Scientist: The target is a thioredoxin from Gammaproteobacteria: MHLVCSHCGAINRSPDDKDISAAKCGKCQEPIYSNSPIDLNDNTFYRYIEKNDLPVIVDFWASWCGPCKAMAPTFEKVASESDSILFAKVNTENAPSVSADAVIRSIPTLIFFHKGREIDRISGGLGEMQLKQWIMQSISKLGE

The starting binder is a nanobody, numbered sequentially rather than by an antibody scheme: EVQLVESGGGLVQAGGSLRLSCVASGITIKFKTLAWYRQPPGNERDWVATIWQNLTGYADSVKGRFTVSRDNAKNTLYLQMNSLEPEDTATYYCWDLRRGIWGQGTLVTVSS

Backbone model:
Amino acid sequence: MHLVCSHCGAINRSPDDKDISAAKCGKCQEPIYSNSPIDLNDNTFYRYIEKNDLPVIVDFWASWCGPCKAMAPTFEKVASESDSILFAKVNTENAPSVSADAVIRSIPTLIFFHKGREIDRISGGLGEMQLKQWIMQSISKLGE
Amino acid sequence: EVQLVESGGGLVQAGGSLRLSCVASGITIKFKTLAWYRQPPGNERDWVATIWQNLTGYADSVKGRFTVSRDNAKNTLYLQMNSLEPEDTATYYCWDLRRGIWGQGTLVTVSS
């Protein structure tokens, strides 16, 4: 499978039978996979969403958004407990083009992407169980 | 080579139970996101259950009757099916998210 390095953005081929948490980037030698959500912006978003073979969950947020900040520790925790799914966040204040293209009308908004396609979205602050249930539902749509 | 092989299907009377197994080879299922799907005769595949990390999720039609689990030592995914109904008649498949791999399926027939 192909993975985008979380540090330098280089595209790496990872064997499907290997644990990606141990994989190092062939270009920068840093770990390819991050245990924390990575920040994406107008310059990095499309490569990350389109060139990863794994699903990517993106949290669209802003610094003025109380519910966004309240959900952030939950999003971080779920990311740290996950494999096989990539977690990212987009600050809508600093990524106007991505936010417009994704038609972000309220925040927080979570979007589940796979190979550049939006699979599902949900808006509003979520608790940990609600977040995990939404992820489970989104995963189920990949097998359809 | 990576394979998923389902077994445990068969004919059962309504109200009965079956346990399906999906044995993986060529991969370790620990840490993988795995699911059960079913295809009723003449219909499309429907989601049944997913295991992700230590969490499980179920379709409404099977919630409370079916349980998905895994045994990492045996490299096997299970689906325990209780209180079976004729509408549960289908070919059941296991699925691996990371590779997009399906097993070949095991047929479950529930008679009334």
């Amino acid at each position: 499978m192909h993975l985008v390095c979380s540090h330098c953005g280089a595209i790496n081929r990872s064997p499907d039978d290997k644990d990606i948490s141990a994989a190092k980037c062939g270009k920068c030698q840093e770990p390819i996979y991050s245990n924390s959500p990575i920040d994406l912006n107008d310059n990095t978003f499309y490569r990350y969403i389109e060139k990863n073979d794994l699903p990517v969950i993106v949290d669209f947020w802003a610094s003025w958004c109380g519910p966004c900040k309240a959900m952030a520790p939950t999003f971080e925790k779920v990311a740290s407990e996950s494999d096989s799914i990539l977690f990212a966040k987009v600050n809508t204040e600093n990524a106007p083009s991505v936010s417009a293209d994704a038609v972000i009308r309220s925040i927080p908004t979570l979007i589940f992407f796979h190979k550049g396609r939006e699979i599902d979205r949900i808006s509003g602050g979520l608790g940990e169980m609600q977040l995990k249930q939404w992820i489970m539902q989104s995963i189920s749509k990949l097998g359809e | 080579e990576v394979q998923l092989v389902e077994s445990g299907g068969g004919l059962v009377q309504a109200g009965g139970s079956l346990r399906l197994s999906c044995v993986a080879s060529g991969i370790t299922i620990k840490f993988k996101t795995l699911a059960w799907y079913r295809q009723p005769p003449g219909n499309e595949r429907d989601w049944v259950a997913t295991i992700w990390q230590n969490l499980t999720g179920y379709a409404d039609s099977v919630k409370g009757r079916f349980t998905v689990s895994r045994d990492n030592a045996k490299n096997t995914l299970y689906l325990q099916m209780n209180s079976l109904e004729p509408e549960d008649t289908a070919t059941y498949y296991c699925w691996d998210l990371r590779r997009g791999i399906w097993g070949q399926g095991t047929l479950v027939t529930v008679s009334s």

Where do they meet?

Colleague: The nanobody's Trp47, Trp52, Trp95 and their neighbours cover a largely hydrophobic helical stretch of the target, from Lys132 to Gly143. Its CDR loops also reach polar target residues around Asp16 to Lys18 and Glu81 to Asp83. All the structures and binding changes here come from computation, not measurement.

Scientist: Take proline in place of Ile51 and tyrosine in place of Trp52, in CDR2. Ile51 has no steady contact, while Trp52 lies against the target's Ile85, Lys132, Ile135, Met136 and Ile139. Keep or toss?

Colleague: Toss; predicted binding worsens. The variant has no reliable docked position. Proline may distort the backbone, or tyrosine's hydroxyl may suit the greasy patch poorly, but the edits can't be separated.

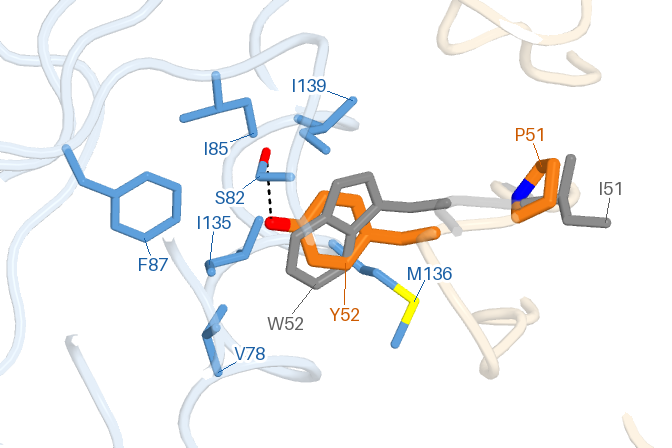
Tyrosine in place of Trp52 and proline in place of Ile51 near the target's Ile85, Met136 and Ile139, with old side chains gray, new ones orange and target residues blue. Dashes in these pictures mark polar contacts in a single prediction; some don't hold up in repeat predictions, and the text doesn't count them.

Scientist: Any binding penalty from methionine alone in place of Trp52, on that same patch?

Colleague: None; it's a predicted bonus, and this becomes the best design so far. Met52 touches the target's Lys132, Ile135 and Met136, while the binder's Leu55 gains Met136 and its Leu97 gains Ile139. A slimmer, flexible hydrophobic side chain probably lets its neighbours settle closer.

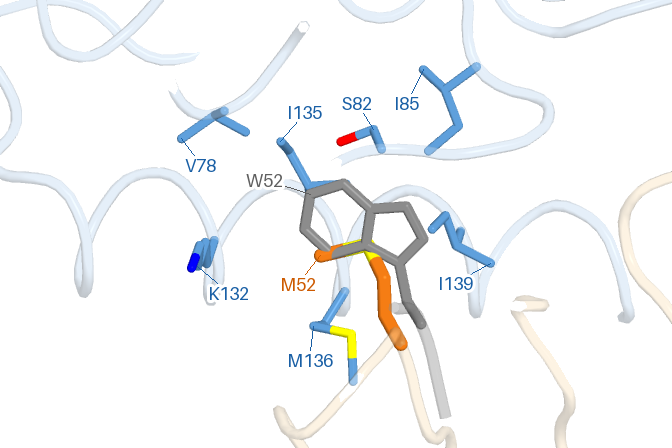
Methionine in place of Trp52, with the target's Lys132, Ile135 and Met136.

Scientist: In CDR1, Lys32 only grazes the target's Asp83. Is a variant with asparagine there a stronger binder?

Colleague: Yes, far stronger in the prediction, so it carries forward. Asn32 itself just brushes the target's Ser84. But the binder's Thr28 now hydrogen-bonds to the backbone of Asp17, and its Phe31 meets Lys18 and Asp19. Despite some lost contacts elsewhere, the shorter residue seems to let CDR1 seat better.

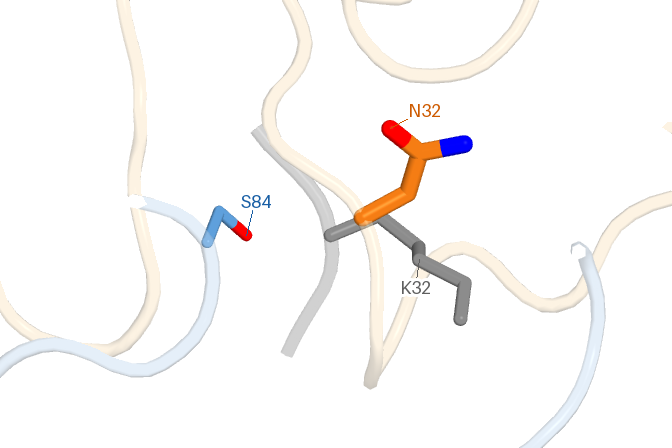
Asparagine in place of Lys32 near the target's Ser84, with the old binder laid onto the new pose.

Scientist: Now tyrosine in place of that Phe31, and serine in place of Leu97, which rests on the target's Pro55 from CDR3. Keep or toss?

Colleague: Toss; modelled binding worsens sharply. Tyr31 retains the target's Lys18 and Asp19, but Ser97 holds no steady contact, and the binder's Thr28 and Arg98 lose backbone hydrogen bonds. I suspect the lost hydrophobic bulk at 97, though this pair alone can't show that.

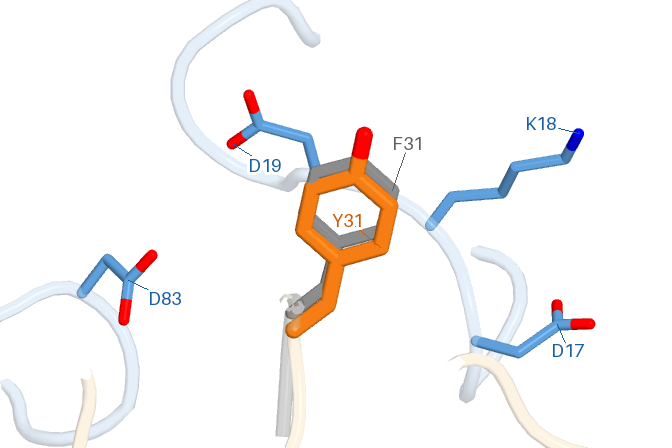
Tyrosine in place of Phe31, with the target's Lys18 and Asp19.

Scientist: Arg98 touches the target's Met1 and hydrogen-bonds to the backbone of Asp16 and Lys18. Any penalty from asparagine in its place?

Colleague: None predicted, and no bonus either, so Arg98 stays. Asn98 instead touches the target's Leu54 and hydrogen-bonds to Ser84, as does the backbone of the binder's Phe31. One set of polar contacts apparently substitutes for another.

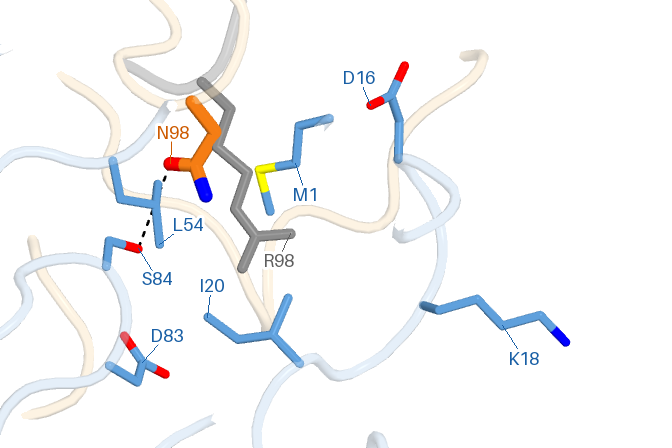
Asparagine in place of Arg98, with the target's Asp16, Lys18, Leu54 and Ser84.

Scientist: Is a variant with tryptophan in place of Phe31, against the target's Lys18 and Asp19, a stronger binder?

Colleague: No, it's predicted to bind about as well, and Phe31 stays. Trp31 meets the same residues, so the larger ring seems to find nothing more to grip.

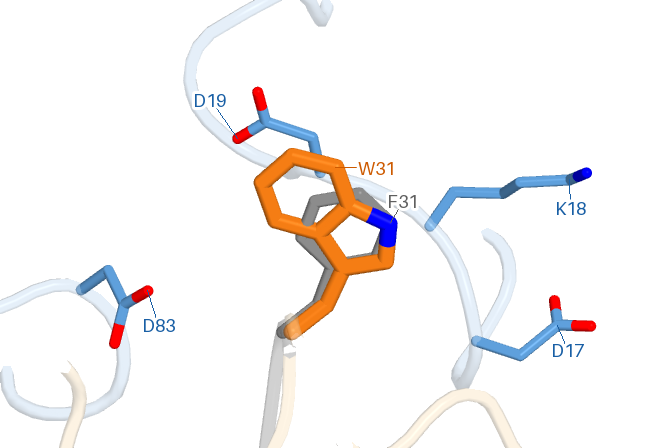
Tryptophan in place of Phe31, with the target's Lys18 and Asp19.

Scientist: Try lysine in place of Ile27, which skims the target's Asp17, with tyrosine in place of Arg98 and its backbone bonds. Keep or toss?

Colleague: Toss; computed binding falls steeply. Lys27 leans on Asp17 without a salt bridge. Tyr98 touches the target's Met1, Asp16, Ile20 and Leu54 but makes no hydrogen bond, and the binder's Phe31 loses Lys18. Either edit could be unsettling the loops.

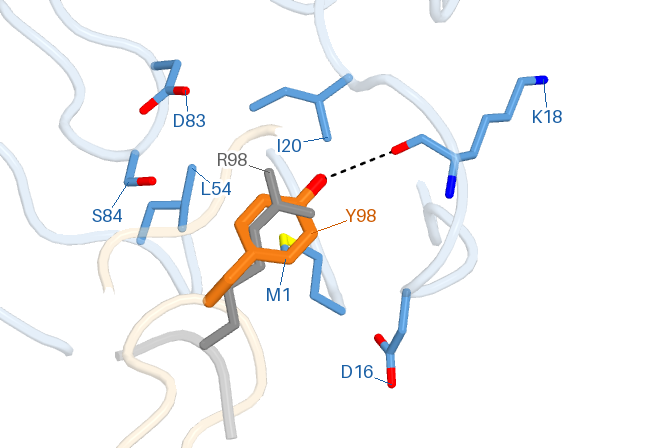
Tyrosine in place of Arg98, with the target's Met1, Asp16, Ile20 and Leu54.

Scientist: Any penalty from lysine in place of Phe31, beside the target's Lys18 and Asp19?

Colleague: Yes, a predicted penalty. Lys31 forms a salt bridge with Asp19 and reaches Asp83 and Ser84, but leaves Lys18, and the binder's Met52 loses Ile139. An exposed charge pair competes with water, and probably can't repay the loss of a ring's broad surface.

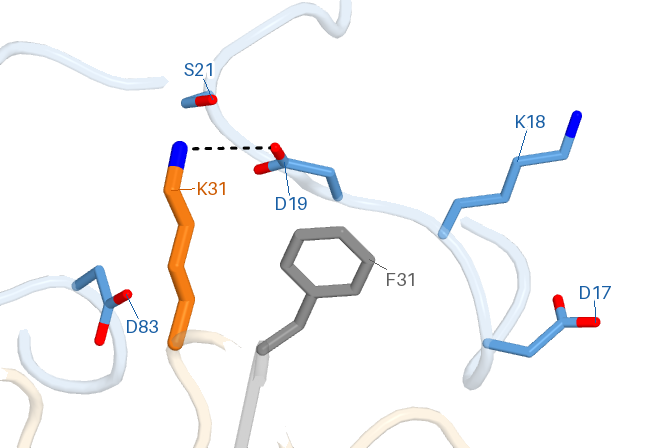
Lysine in place of Phe31, with the target's Lys18, Asp19 and Asp83.

Scientist: Consider valine in place of Ile27, at the fringe of the target's Asp17, and lysine in place of Arg99, which makes a salt bridge with Asp16. A stronger binder?

Colleague: No, it should bind about as well, so neither edit is kept. Val27 remains marginal and Lys99 preserves the bridge, as you might expect of conservative swaps.

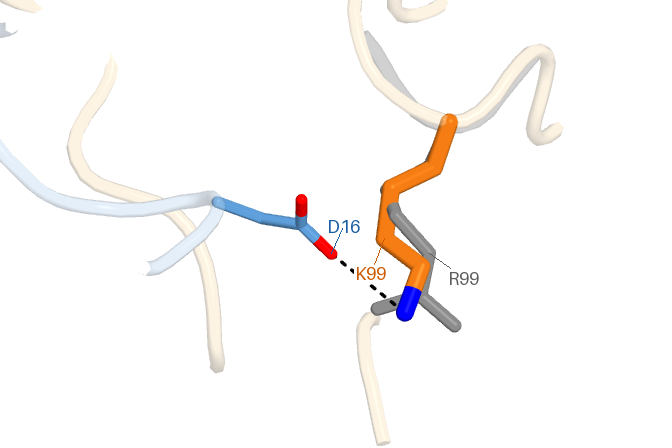
Lysine in place of Arg99, with the target's Asp16.

Scientist: Gln53 in CDR2 touches the target's Asp83 and hydrogen-bonds to the backbone there and at Ser82. Tyrosine in its place: keep or toss?

Colleague: Either. Predicted binding is essentially unaffected, so Gln53 stays. Tyr53 gives up those bonds but lies against the target's Glu81 and Asp83, which may compensate.

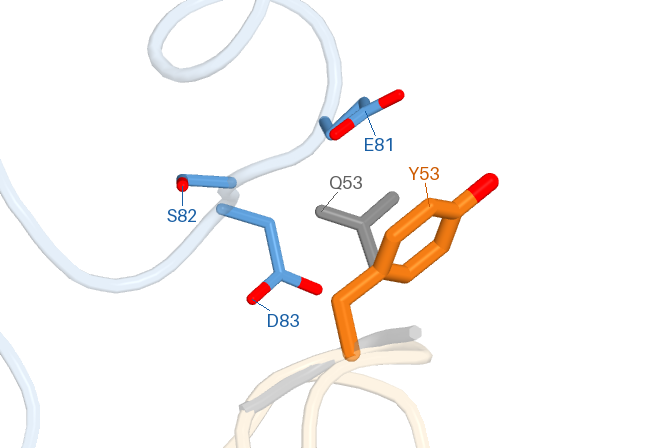
Tyrosine in place of Gln53, with the target's Glu81, Ser82 and Asp83.

Scientist: Any penalty from glutamate in place of Arg99, the partner of the target's Asp16?

Colleague: None in the prediction, and no bonus either; Arg99 remains. Glu99 still touches Asp16, now setting like charges together. That suggests the salt bridge contributes little, perhaps because water screens it.

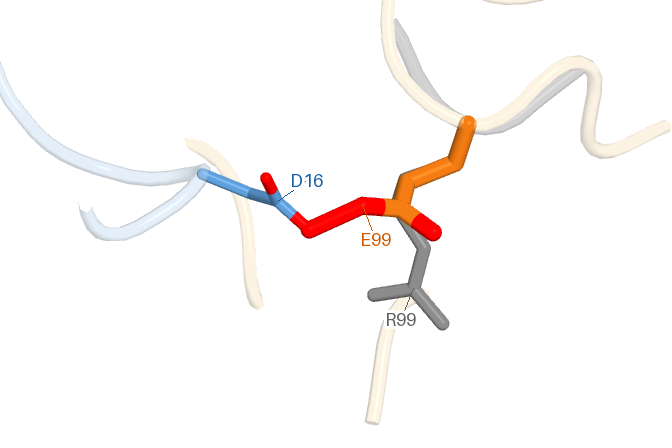
Glutamate in place of Arg99, with the target's Asp16.

Scientist: What about tyrosine alone in place of Phe31, by the target's Lys18 and Asp19? Is that variant stronger?

Colleague: No, modelled binding is about level, and Phe31 stays. Tyr31 holds Asp19, though not Lys18. Since tyrosine is tolerated alone, serine at 97 is the likely cause of the earlier pair's large drop.

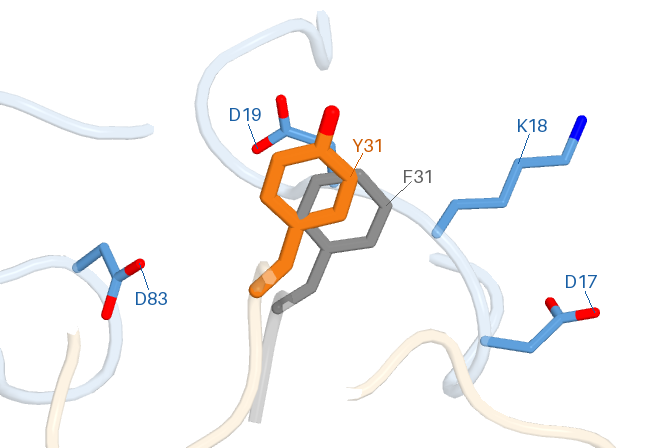
Tyrosine in place of Phe31 as a single edit, with the target's Lys18 and Asp19.

Scientist: Next, threonine in place of Ile27, near the target's Asp17, and asparagine in place of Gln53, bonded to the backbone of Ser82 and Asp83. Keep or toss?

Colleague: Keep; predicted binding improves, making this the best design so far. Thr27 still hardly reaches Asp17, while Asn53 touches Asp83 and bonds to the backbone of the target's Glu81. The binder's Phe31 gains a hydrogen bond to Ser84, Arg98 gains one to Asp83, and Leu97 regains Ile139, though Thr28 loses its bond. The loops may fit more snugly, but neither edit can claim sole credit.

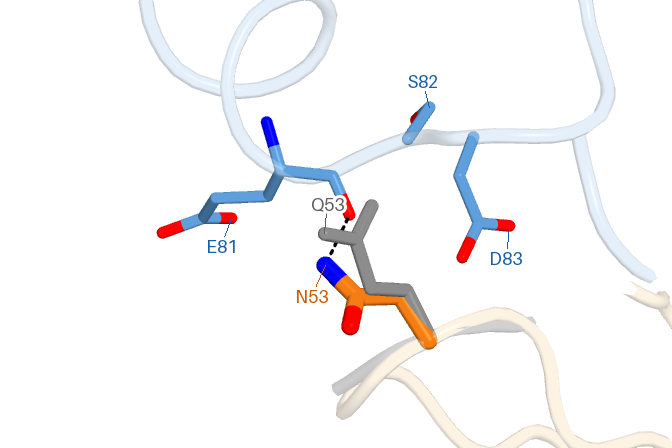
Asparagine in place of Gln53, with the target's Glu81, Ser82 and Asp83.

Scientist: Gly57 in CDR2 makes only glancing contact with the target's Met136. Any penalty from tyrosine in its place?

Colleague: Yes, a large predicted penalty. Tyr57 reaches Met136 and Gln137, but the binder's Trp47 loses Met136, Asn53 loses Asp83, and Leu97 loses Ile139. The ring probably acts as a wedge where glycine allows a close approach.

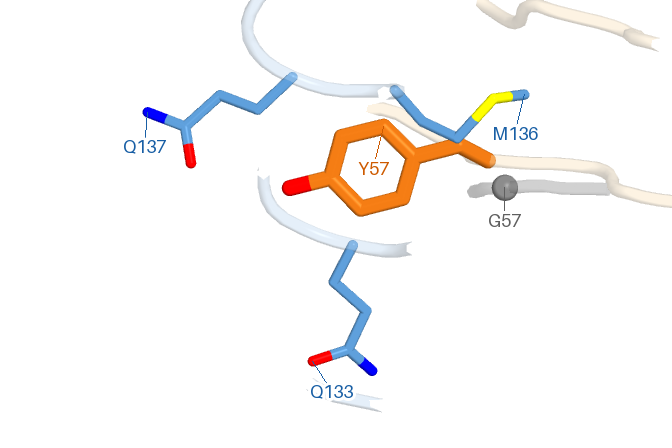
Tyrosine in place of Gly57, with the target's Met136 and Gln137.

Scientist: Take threonine in place of Asn32, which brushes the target's Asp83 and Ser84, and tryptophan in place of Leu97, which sits against Pro55, Ile139 and Leu142. A stronger binder?

Colleague: No, it's predicted to be much weaker. Thr32 stays peripheral. Trp97 keeps Pro55 but trades Ile139 and Leu142 for Leu54 and Ser84, and the binder's Phe31 and Thr33 lose their backbone bonds to Ser84. Tryptophan may be too bulky, although threonine could share the blame.

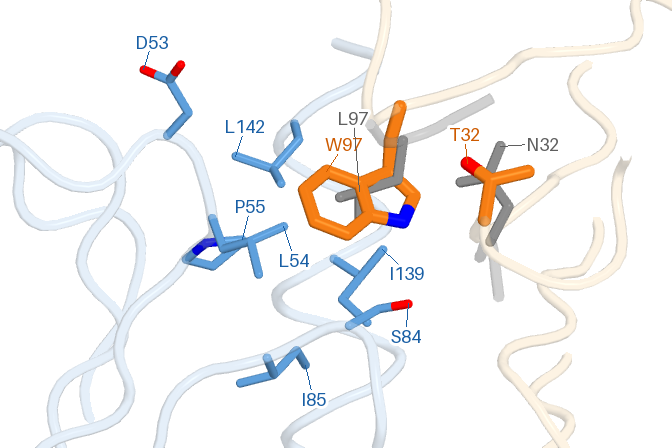
Tryptophan in place of Leu97 and threonine in place of Asn32, with the target's Pro55, Ser84, Ile139 and Leu142.

Scientist: Phe31 now touches the target's Lys18, Asp19 and Ser84, and Trp95 in CDR3 covers Ile139, Leu142 and Gly143. Tryptophan in place of Phe31 with histidine in place of Trp95: keep or toss?

Colleague: Toss; computed binding is far worse. Trp31 spans the target's Asp17 to Asp19 without the Ser84 bond, while His95 scarcely reaches Gly143. Tryptophan at 31 is harmless in the earlier design, so the likelier cause is a smaller, more polar ring at 95 uncovering the hydrophobic helix.

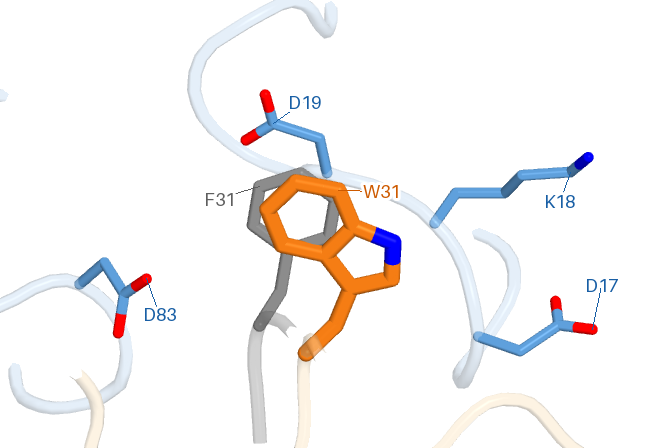
Tryptophan in place of Phe31, with the target's Asp17, Lys18 and Asp19.

Scientist: Any penalty from histidine in place of that same Phe31, plus tyrosine in place of Arg98? The arginine touches the target's Met1 and Leu54 and bonds to the backbone of Asp16, Lys18 and Asp83.

Colleague: Yes, a heavy one in the prediction. His31 hydrogen-bonds to Asp83 but leaves Lys18. Tyr98 touches Met1, Leu54 and Ser84 without hydrogen bonds, and the binder's Met52 and Leu97 both lose Ile139. Both variants containing Tyr98 fare poorly, which casts suspicion on it without isolating it.

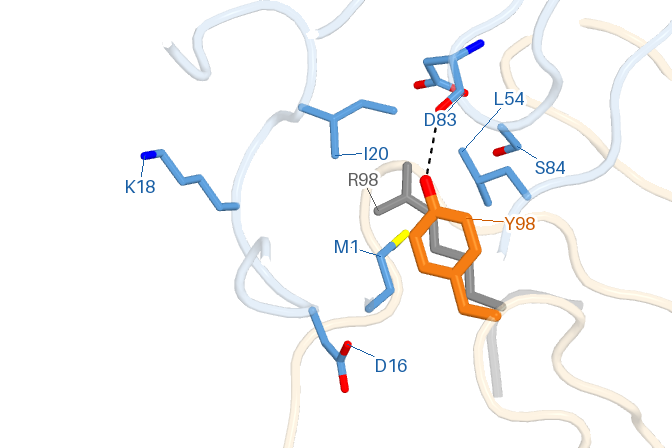
Tyrosine in place of Arg98, with the target's Met1, Leu54 and Ser84.

Scientist: Which design comes out best overall?

Colleague: The one with Thr27, Asn32, Met52 and Asn53. It has a confidently modelled interface and is predicted to bind far better than the start: EVQLVESGGGLVQAGGSLRLSCVASGTTIKFNTLAWYRQPPGNERDWVATIMNNLTGYADSVKGRFTVSRDNAKNTLYLQMNSLEPEDTATYYCWDLRRGIWGQGTLVTVSS

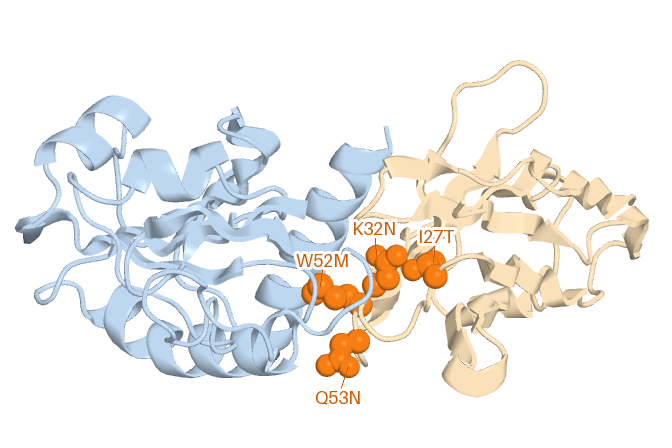
The final complex, with the target pale blue, the binder pale orange and side chains that differ from the start as orange spheres.

Scientist: So what does this target want from a binder?

Colleague: The predictions favor well-fitted hydrophobic cover for its Met136, Ile139 and Leu142. On the binder, that means flexible methionine at 52 and, judging from paired edits, tryptophan at 95 and leucine at 97. Framework residues Tyr37 and Trp47 meet the same helix, though no variant tests them.

Along the target's polar loops, they favor asparagine over lysine at binder position 32, and an aromatic ring at 31, where phenylalanine, tyrosine and tryptophan do about equally well. Asn53 and Thr27 help as a pair. Position 98 accepts hydrogen-bonding arginine or asparagine, and charge at 99 matters little.

They argue against tyrosine at 57 and lysine at 31 and, less certainly, against proline at 51, histidine at 95, serine or tryptophan at 97, and tyrosine at 98. Here a side chain's own new contacts seem worth little if its neighbours lose their hold.